Minibinder variants against a DUF4440 domain-containing protein

The target is a DUF4440 domain-containing protein from Actinomycetes.

Target sequence: MTDRDAVVAAQQRFDDAELRDDRAALDDLIDADFLSIGPKGFVLDKAQWIARHDHFRYHELDVDEMDVRLYPSAAIVRCVQRNHADSSGHDVRIATRVSQTWVQRDGAWRIAGIQFSPLADA

Starting binder: MSSKVMTYEEMLAALDAEEPEFIIFVGYQMLGADPSQIKTEEEREAFKRAAREFIREYEALDEQ

In silico complex, binder last:
Amino acid sequence: MTDRDAVVAAQQRFDDAELRDDRAALDDLIDADFLSIGPKGFVLDKAQWIARHDHFRYHELDVDEMDVRLYPSAAIVRCVQRNHADSSGHDVRIATRVSQTWVQRDGAWRIAGIQFSPLADA
Amino acid sequence: MSSKVMTYEEMLAALDAEEPEFIIFVGYQMLGADPSQIKTEEEREAFKRAAREFIREYEALDEQ
Repeated sequence: MTDRDAVVAAQQRFDDAELRDDRAALDDLIDADFLSIGPKGFVLDKAQWIARHDHFRYHELDVDEMDVRLYPSAAIVRCVQRNHADSSGHDVRIATRVSQTWVQRDGAWRIAGIQFSPLADA
Repeated sequence: MSSKVMTYEEMLAALDAEEPEFIIFVGYQMLGADPSQIKTEEEREAFKRAAREFIREYEALDEQ
């Protein structure tokens, strides 16, 4: 398996774990130093990111336009994400452009960062 | 019970009404923020302003 293939598989596993609220998979895939940056500049760490799933549920999480750039022991995966989520009757659809930073530690790829920008539905 | 997708007007109304469950949902899902970290009135107002701006930005883009 190439490094590119491994990163794509890790990204797909991460997106699937987000859709399914698979906390064990997220704990495995997310680096201990992980931080997220929301579209208005708010920040979450690993524990806060995973705990998001206490407060809403994804019905759909669609990823398009995946672009993978490899570097020594790192990769940047950019995409367009469209999601449909709800909490207690509050049902929202959002589209974002996303940049994700993956690092390779101890032979495993882990996500160390994710940053969102707003993207209107085209 | 199934939910329906909120309009931008409904989102803004829920935000203005300070509906607690909507505030938590917006924080985590739209803003990538943890609402439990909001301690002061100033922080609460900044959070609501960021949420309103996010929703209005999407509304404006969709109207184009």

Every structure and binding outcome here is a prediction from modelling, not a measurement.

1. The first candidate is Y28W+Q29A; predicted affinity increases relative to the starting binder. In binder helix 2, Y28 lies against target R52, H55 and F56, while the larger tryptophan meets target L44, R52 and H55. Alanine at 29 still touches target F56 but gives up glutamine's contacts with target A85 and I94 and its hydrogen bond to target N83. Binder E21 also loses its hydrogen bond to target S88. A broad ring beside a small neighbour may fit this surface better, though neither mutation can be credited alone. This candidate becomes the reference, the design on which further mutations are made.

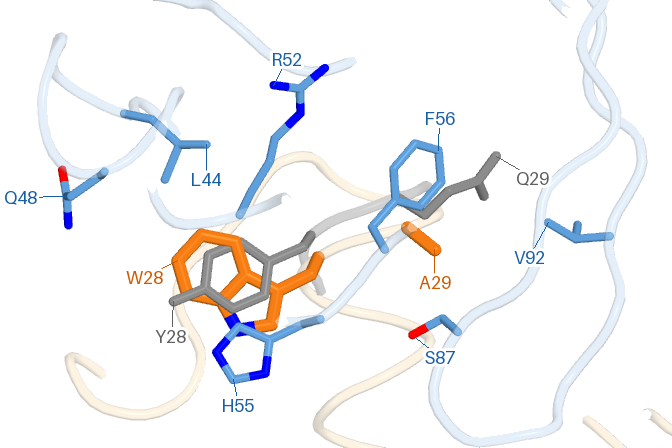
Y28W+Q29A near target L44, R52, H55 and F56, with old side chains in gray, new ones in orange and target residues in blue. Here and below, any dashes link polar atoms that lie close in one sampled model; the description keeps to bonds found in a majority of the models.

2. The V5E+E21S+I24E candidate looks like a better binder than the reference in the model. In the binder's N-terminal loop, V5 touches target D91; glutamate instead forms a salt bridge with target R93, despite sitting near the like charge of D91. In helix 2, serine at 21 turns a marginal contact with target H90 into a hydrogen bond, while glutamate at 24 gives up most of isoleucine's packing against target H55. The new polar interactions plausibly outweigh these costs. All three mutations are carried forward.

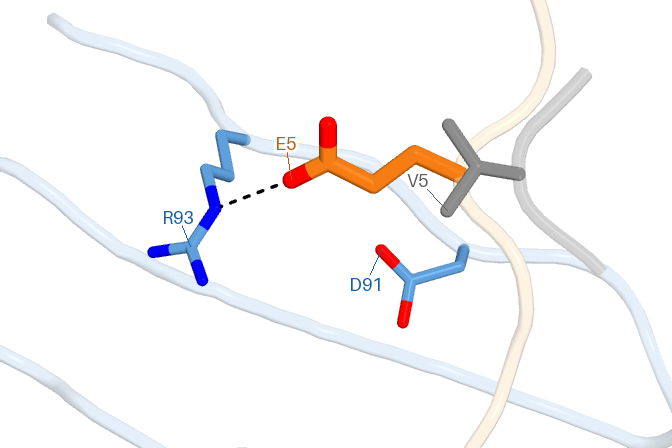
V5E beside target D91 and R93.

3. For F25V+W28Q+G32W, the predicted verdict is a severely impaired binder. In the reference, F25 of helix 2 nestles among target F56, A85, D86, S87, H90 and V92, and binder W28 covers target L44, Q48, R52, H55 and F56. Binder G32, in the following loop, only grazes target F42, V43 and L44. The candidate cannot be placed reliably, so its contacts are unknown. Removing two aromatic rings is a likely cause, though the loop may also resist a bulky replacement for glycine. The reference stays.

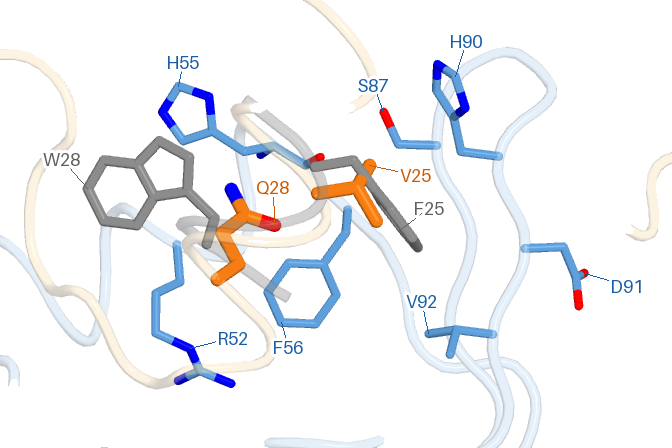
F25V+W28Q laid onto the reference pose, near target R52, H55, F56, H90 and V92.

4. With A29W+L31N, the binder is predicted to hold the target far less firmly. In helix 2, A29 touches target F56, and L31 rests on target K40 and F42. The new tryptophan meets target V92 and I94, with a backbone hydrogen bond to target S87, while the asparagine reaches target W49 and F116 and hydrogen-bonds to target R52. Binder M30 takes over the leucine's former partners, binder F22 leaves target H90, and binder F25 leaves target F56 and A85. This suggests a displaced helix, through the bulk of tryptophan, the loss of leucine or both. Neither mutation is kept.

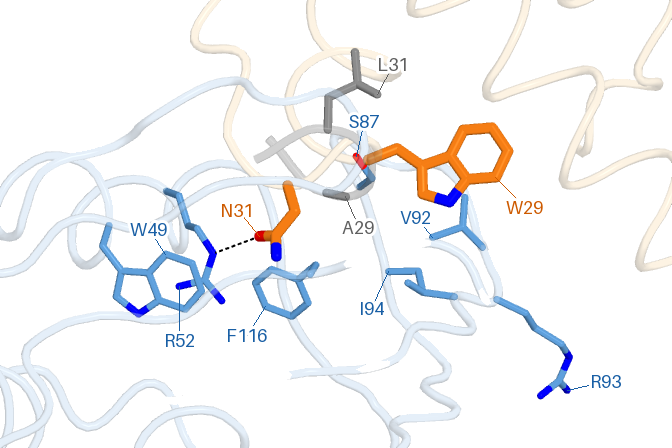
A29W+L31N among target W49, R52, S87, V92, I94 and F116.

5. The computed outcome of D34L for engagement of the target is a large loss. D34, in the loop after binder helix 2, hydrogen-bonds to target Q48. Leucine still touches that glutamine, but its hydrocarbon side chain cannot make the bond. The lost bond may be only part of so large an effect, since aspartate often helps set the shape of a loop as well. D34 is retained.

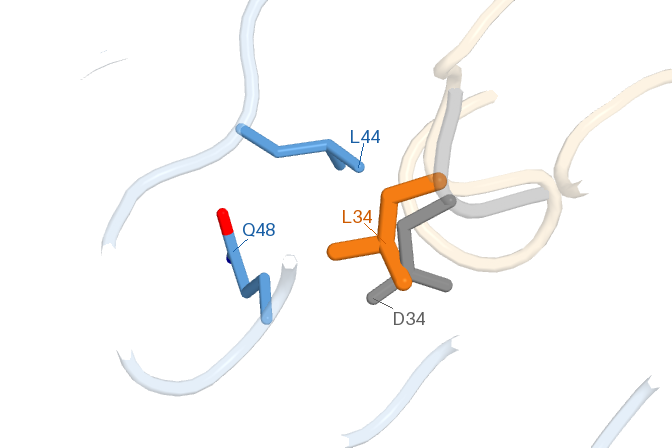
D34L beside target L44 and Q48.

6. Introducing L31Y into the binder sharply lowers its predicted affinity. L31, at the end of helix 2, fits against target K40 and F42, and the tyrosine candidate has no dependable bound model. A longer, rigid side chain with a polar tip may not fit the space that leucine occupies. The reference is unchanged.

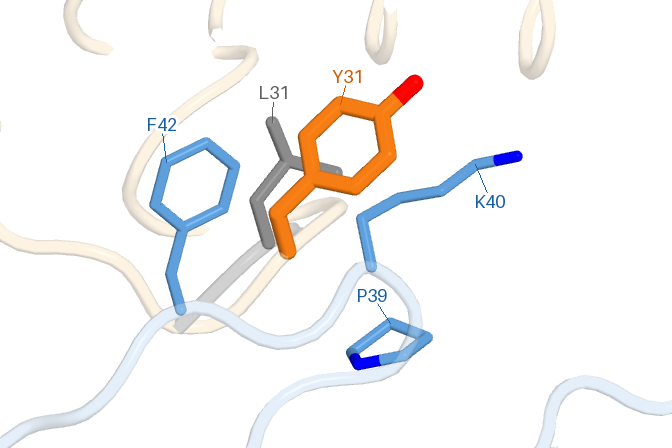
L31Y beside target P39, K40 and F42.

7. The candidate is F22N+E24S+W28Q; modelled affinity falls far below that of the reference. All three positions lie in binder helix 2. F22 contacts target H90 through packing and a backbone hydrogen bond, E24 hardly reaches target H55, and W28 spans the patch around target R52, H55 and F56. No trustworthy arrangement emerges for the candidate. Exchanging two rings for polar amides probably matters more than shortening the peripheral glutamate, but the effects are not separated. None is carried forward.

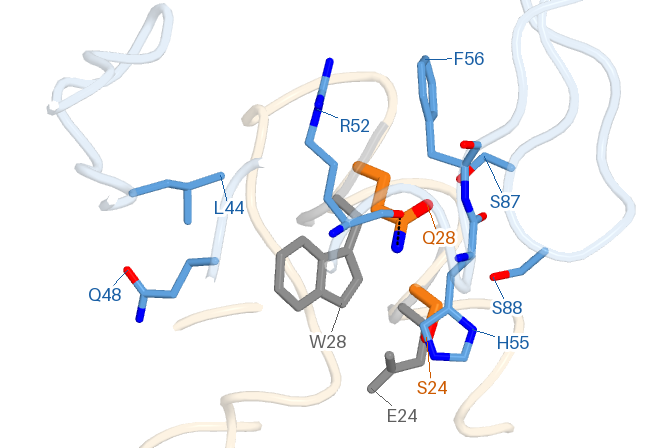
E24S+W28Q near target L44, R52, H55, F56 and S87.

8. The Y58Q candidate is predicted to be a better binder than the reference. Y58, in binder helix 3, lies against target I94 and P118 and hydrogen-bonds to the backbone of target A95 and L119. Glutamine keeps only the I94 contact and the A95 bond. Nearby, however, binder F54 gains contact with target T96, and binder L61 with target L119. A slimmer, flexible side chain may let the helix settle while still satisfying the target strand's backbone. Y58Q joins the reference.

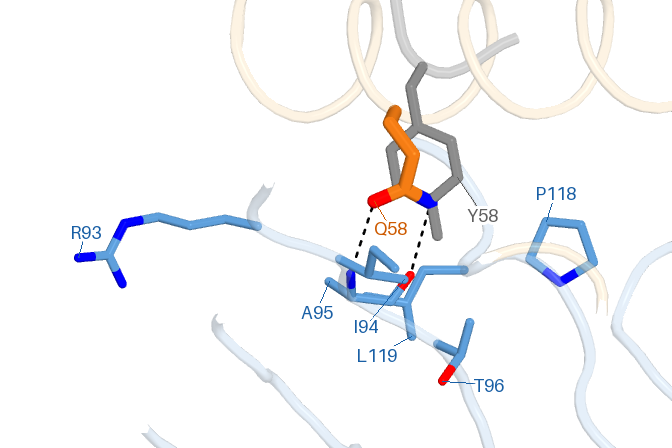
Y58Q among target I94, A95, T96, P118 and L119.

9. For W28Q+E53Q+L61W, the computed verdict is a greatly impaired binder. Binder W28 covers target L44, R52, H55 and F56 and hydrogen-bonds to the histidine, whereas glutamine only brushes R52. In helix 3, neutralising E53 removes a salt bridge to target K40, and tryptophan at 61 touches target L119 as leucine does. Binder F54 also loses target K40, and binder Q58 loses target I94. The missing ring and charge pair are the likeliest causes. The reference stands.

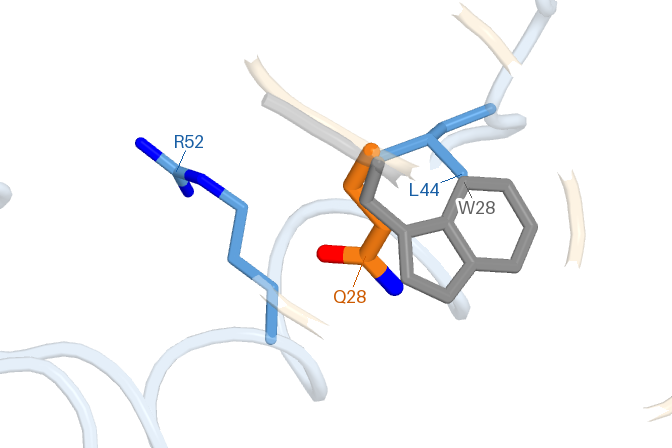
W28Q beside target L44 and R52, with the reference binder laid onto the candidate's pose.

10. With A29I+Q37L, the binder is expected to hold the target about as firmly. Isoleucine in helix 2 keeps alanine's contact with target F56 and adds target Y58, A85 and I94. Binder loop position 37 skims target Q48 with either side chain. Meanwhile, binder F22 and W28 lose their hydrogen bonds to target H90 and H55 respectively, and binder F54 parts from target K40. Gains and losses may cancel, and the mutations are not kept.

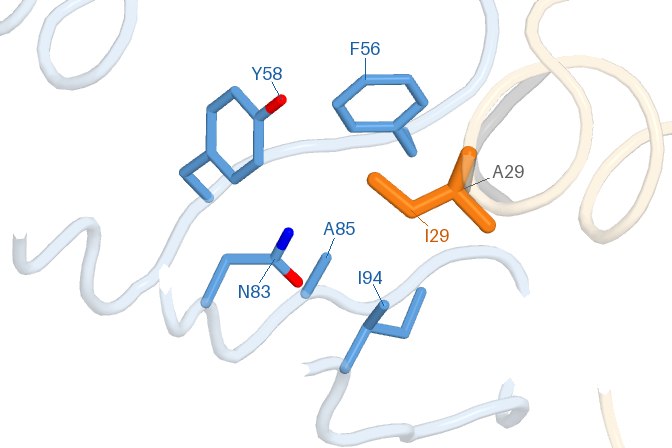
A29I among target F56, Y58, N83, A85 and I94.

11. The predicted result of L31G+F54V is a large loss of engagement. Binder L31 rests on target K40 and F42, while F54 in helix 3 bridges target P39, K40, I94 and T96. The model finds no convincing placement for the candidate. Both mutations strip hydrophobic surface from around the same target loop, and glycine may also loosen the end of helix 2. The reference keeps both original residues.

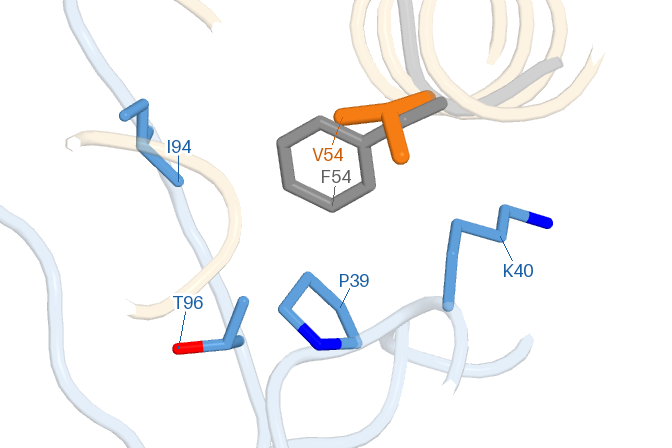
F54V laid onto the reference pose, beside target P39, K40, I94 and T96.

12. Introducing F25Q+Q64F greatly lowers the binder's computed affinity. F25 in helix 2 fills the site lined by target F56, A85 to S87, H90 and V92. Q64, the binder's last residue, touches target D121 and A122 and hydrogen-bonds to the latter's backbone. How the candidate would sit is uncertain. Loss of the F25 ring would fit with candidate 3, but phenylalanine at 64 also removes a hydrogen-bonding side chain. Both mutations are dropped.

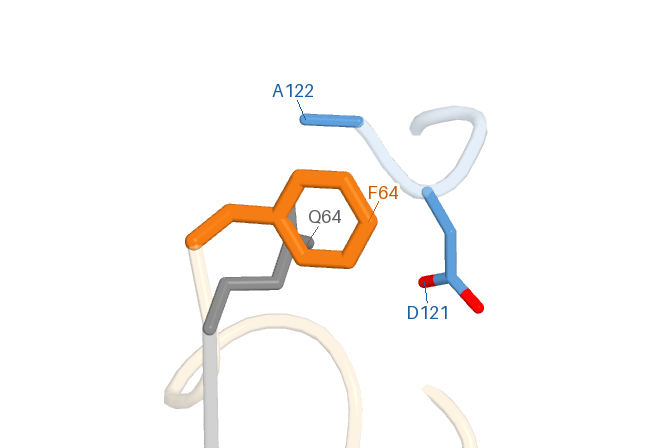
Q64F laid onto the reference pose, beside target D121 and A122.

13. The candidate is S3A; predicted affinity roughly matches the reference. In the binder's N-terminal loop, serine scarcely reaches target D91, while alanine rests against it. Binder W28 gains target Q48, but binder F22 loses its backbone hydrogen bond to target H90, and binder M30 loses target V92. The serine hydroxyl appears to matter little at this edge of the interface. The reference retains S3.

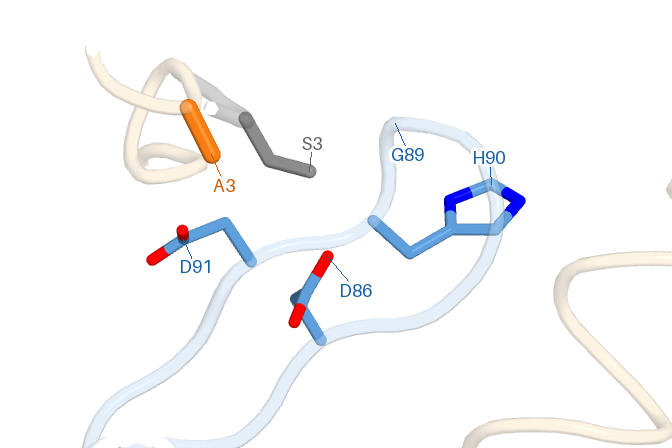
S3A near target D86, G89, H90 and D91.

14. The E19K+D34P candidate looks like a much worse binder than the reference in the prediction. Both positions are in binder loops: E19 hydrogen-bonds to target H90, and D34 now makes only glancing contact with target L44 and Q48. No reliable complex is obtained. Lysine reverses the charge and cannot accept a hydrogen bond as glutamate can, while proline restricts the backbone, so either could disturb the loops flanking helix 2. Neither is adopted.

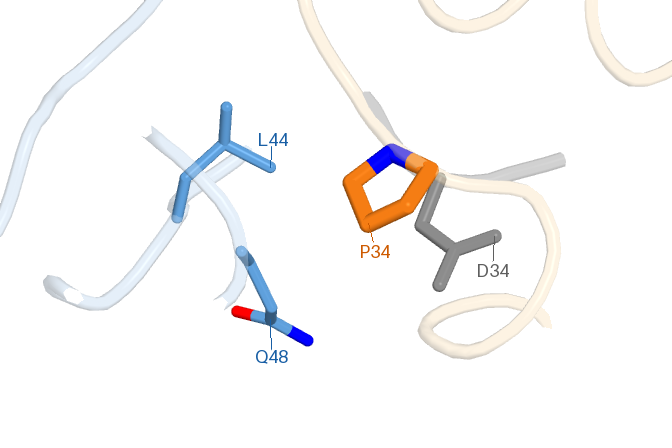
D34P beside target L44 and Q48.

15. For E19R+F22Y+F47M, the modelled verdict is a heavily impaired binder. Binder E19 and F22 both engage target H90, and F47 in helix 3 lies against target F42. The candidate's position on the target is unresolved. Arginine and the added tyrosine hydroxyl may upset the arrangement around the histidine, while methionine gives up an aromatic pairing; their shares in the loss are unknown. The reference is unchanged.

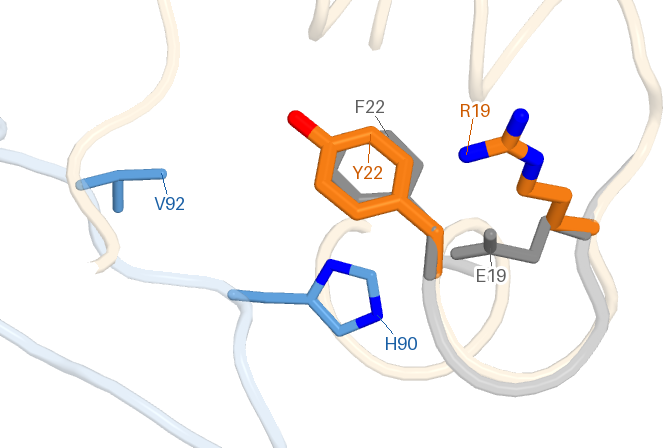
E19R+F22Y laid onto the reference pose, beside target H90 and V92.

16. With E19N+W28V, the binder is predicted to hold the target much less firmly. The shorter asparagine at loop position 19 loses the hydrogen bond to target H90 and finds no lasting partner. Valine in helix 2 still touches target R52, H55 and F56, but lacks tryptophan's reach to target L44 and its hydrogen bond to target H55. New packing between binder D34 and target Q48 apparently does not compensate. The candidate is set aside.

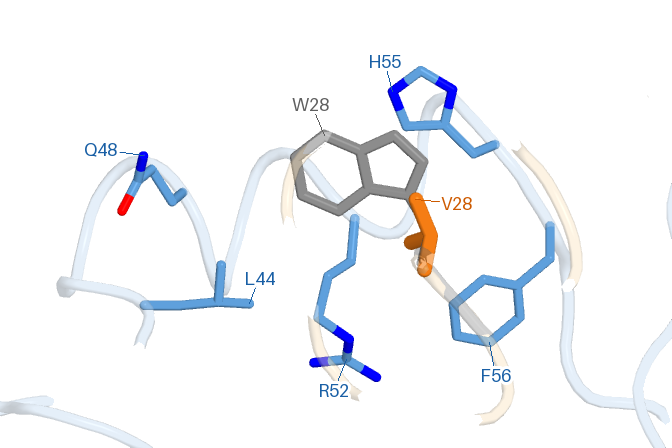
W28V near target L44, Q48, R52, H55 and F56.

The best design overall is candidate 8, which carries V5E+E21S+I24E+Y28W+Q29A+Y58Q. It is predicted to bind far better than the starting binder, and its interface is modelled with confidence.

Final binder: MSSKEMTYEEMLAALDAEEPSFIEFVGWAMLGADPSQIKTEEEREAFKRAAREFIREQEALDEQ

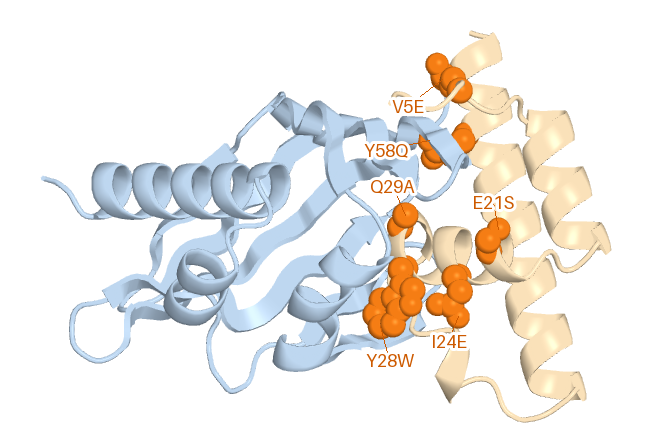
The final complex, with the target in pale blue, the binder in pale orange and side chains that differ from the start as orange spheres.

The predictions favor a hydrophobic face on binder helix 2: phenylalanine at 25 between target F56, H90 and V92, tryptophan at 28 across target L44, R52 and H55, and leucine at 31 against target K40 and F42. Alanine suits binder position 29, and isoleucine appears tolerated. On helix 3, the favored design places F47 against target F42 and F54 against target P39 and I94, with glutamine preferred to tyrosine at 58, where it bonds to the backbone of target A95.

Around this core, the favored design has matched polar partners. Binder E5 pairs with target R93, binder E53 and E57 pair with target K40, and binder E19 and S21 hydrogen-bond to target H90, alongside the ring of binder F22. The clearest binder mutations to avoid are L31Y and D34L, each of which alone causes a large predicted loss. The predictions also disfavor candidates that remove the rings at 22, 25, 28, 47 or 54, replace E19 or put tryptophan at 29, although that evidence comes only from combined mutations.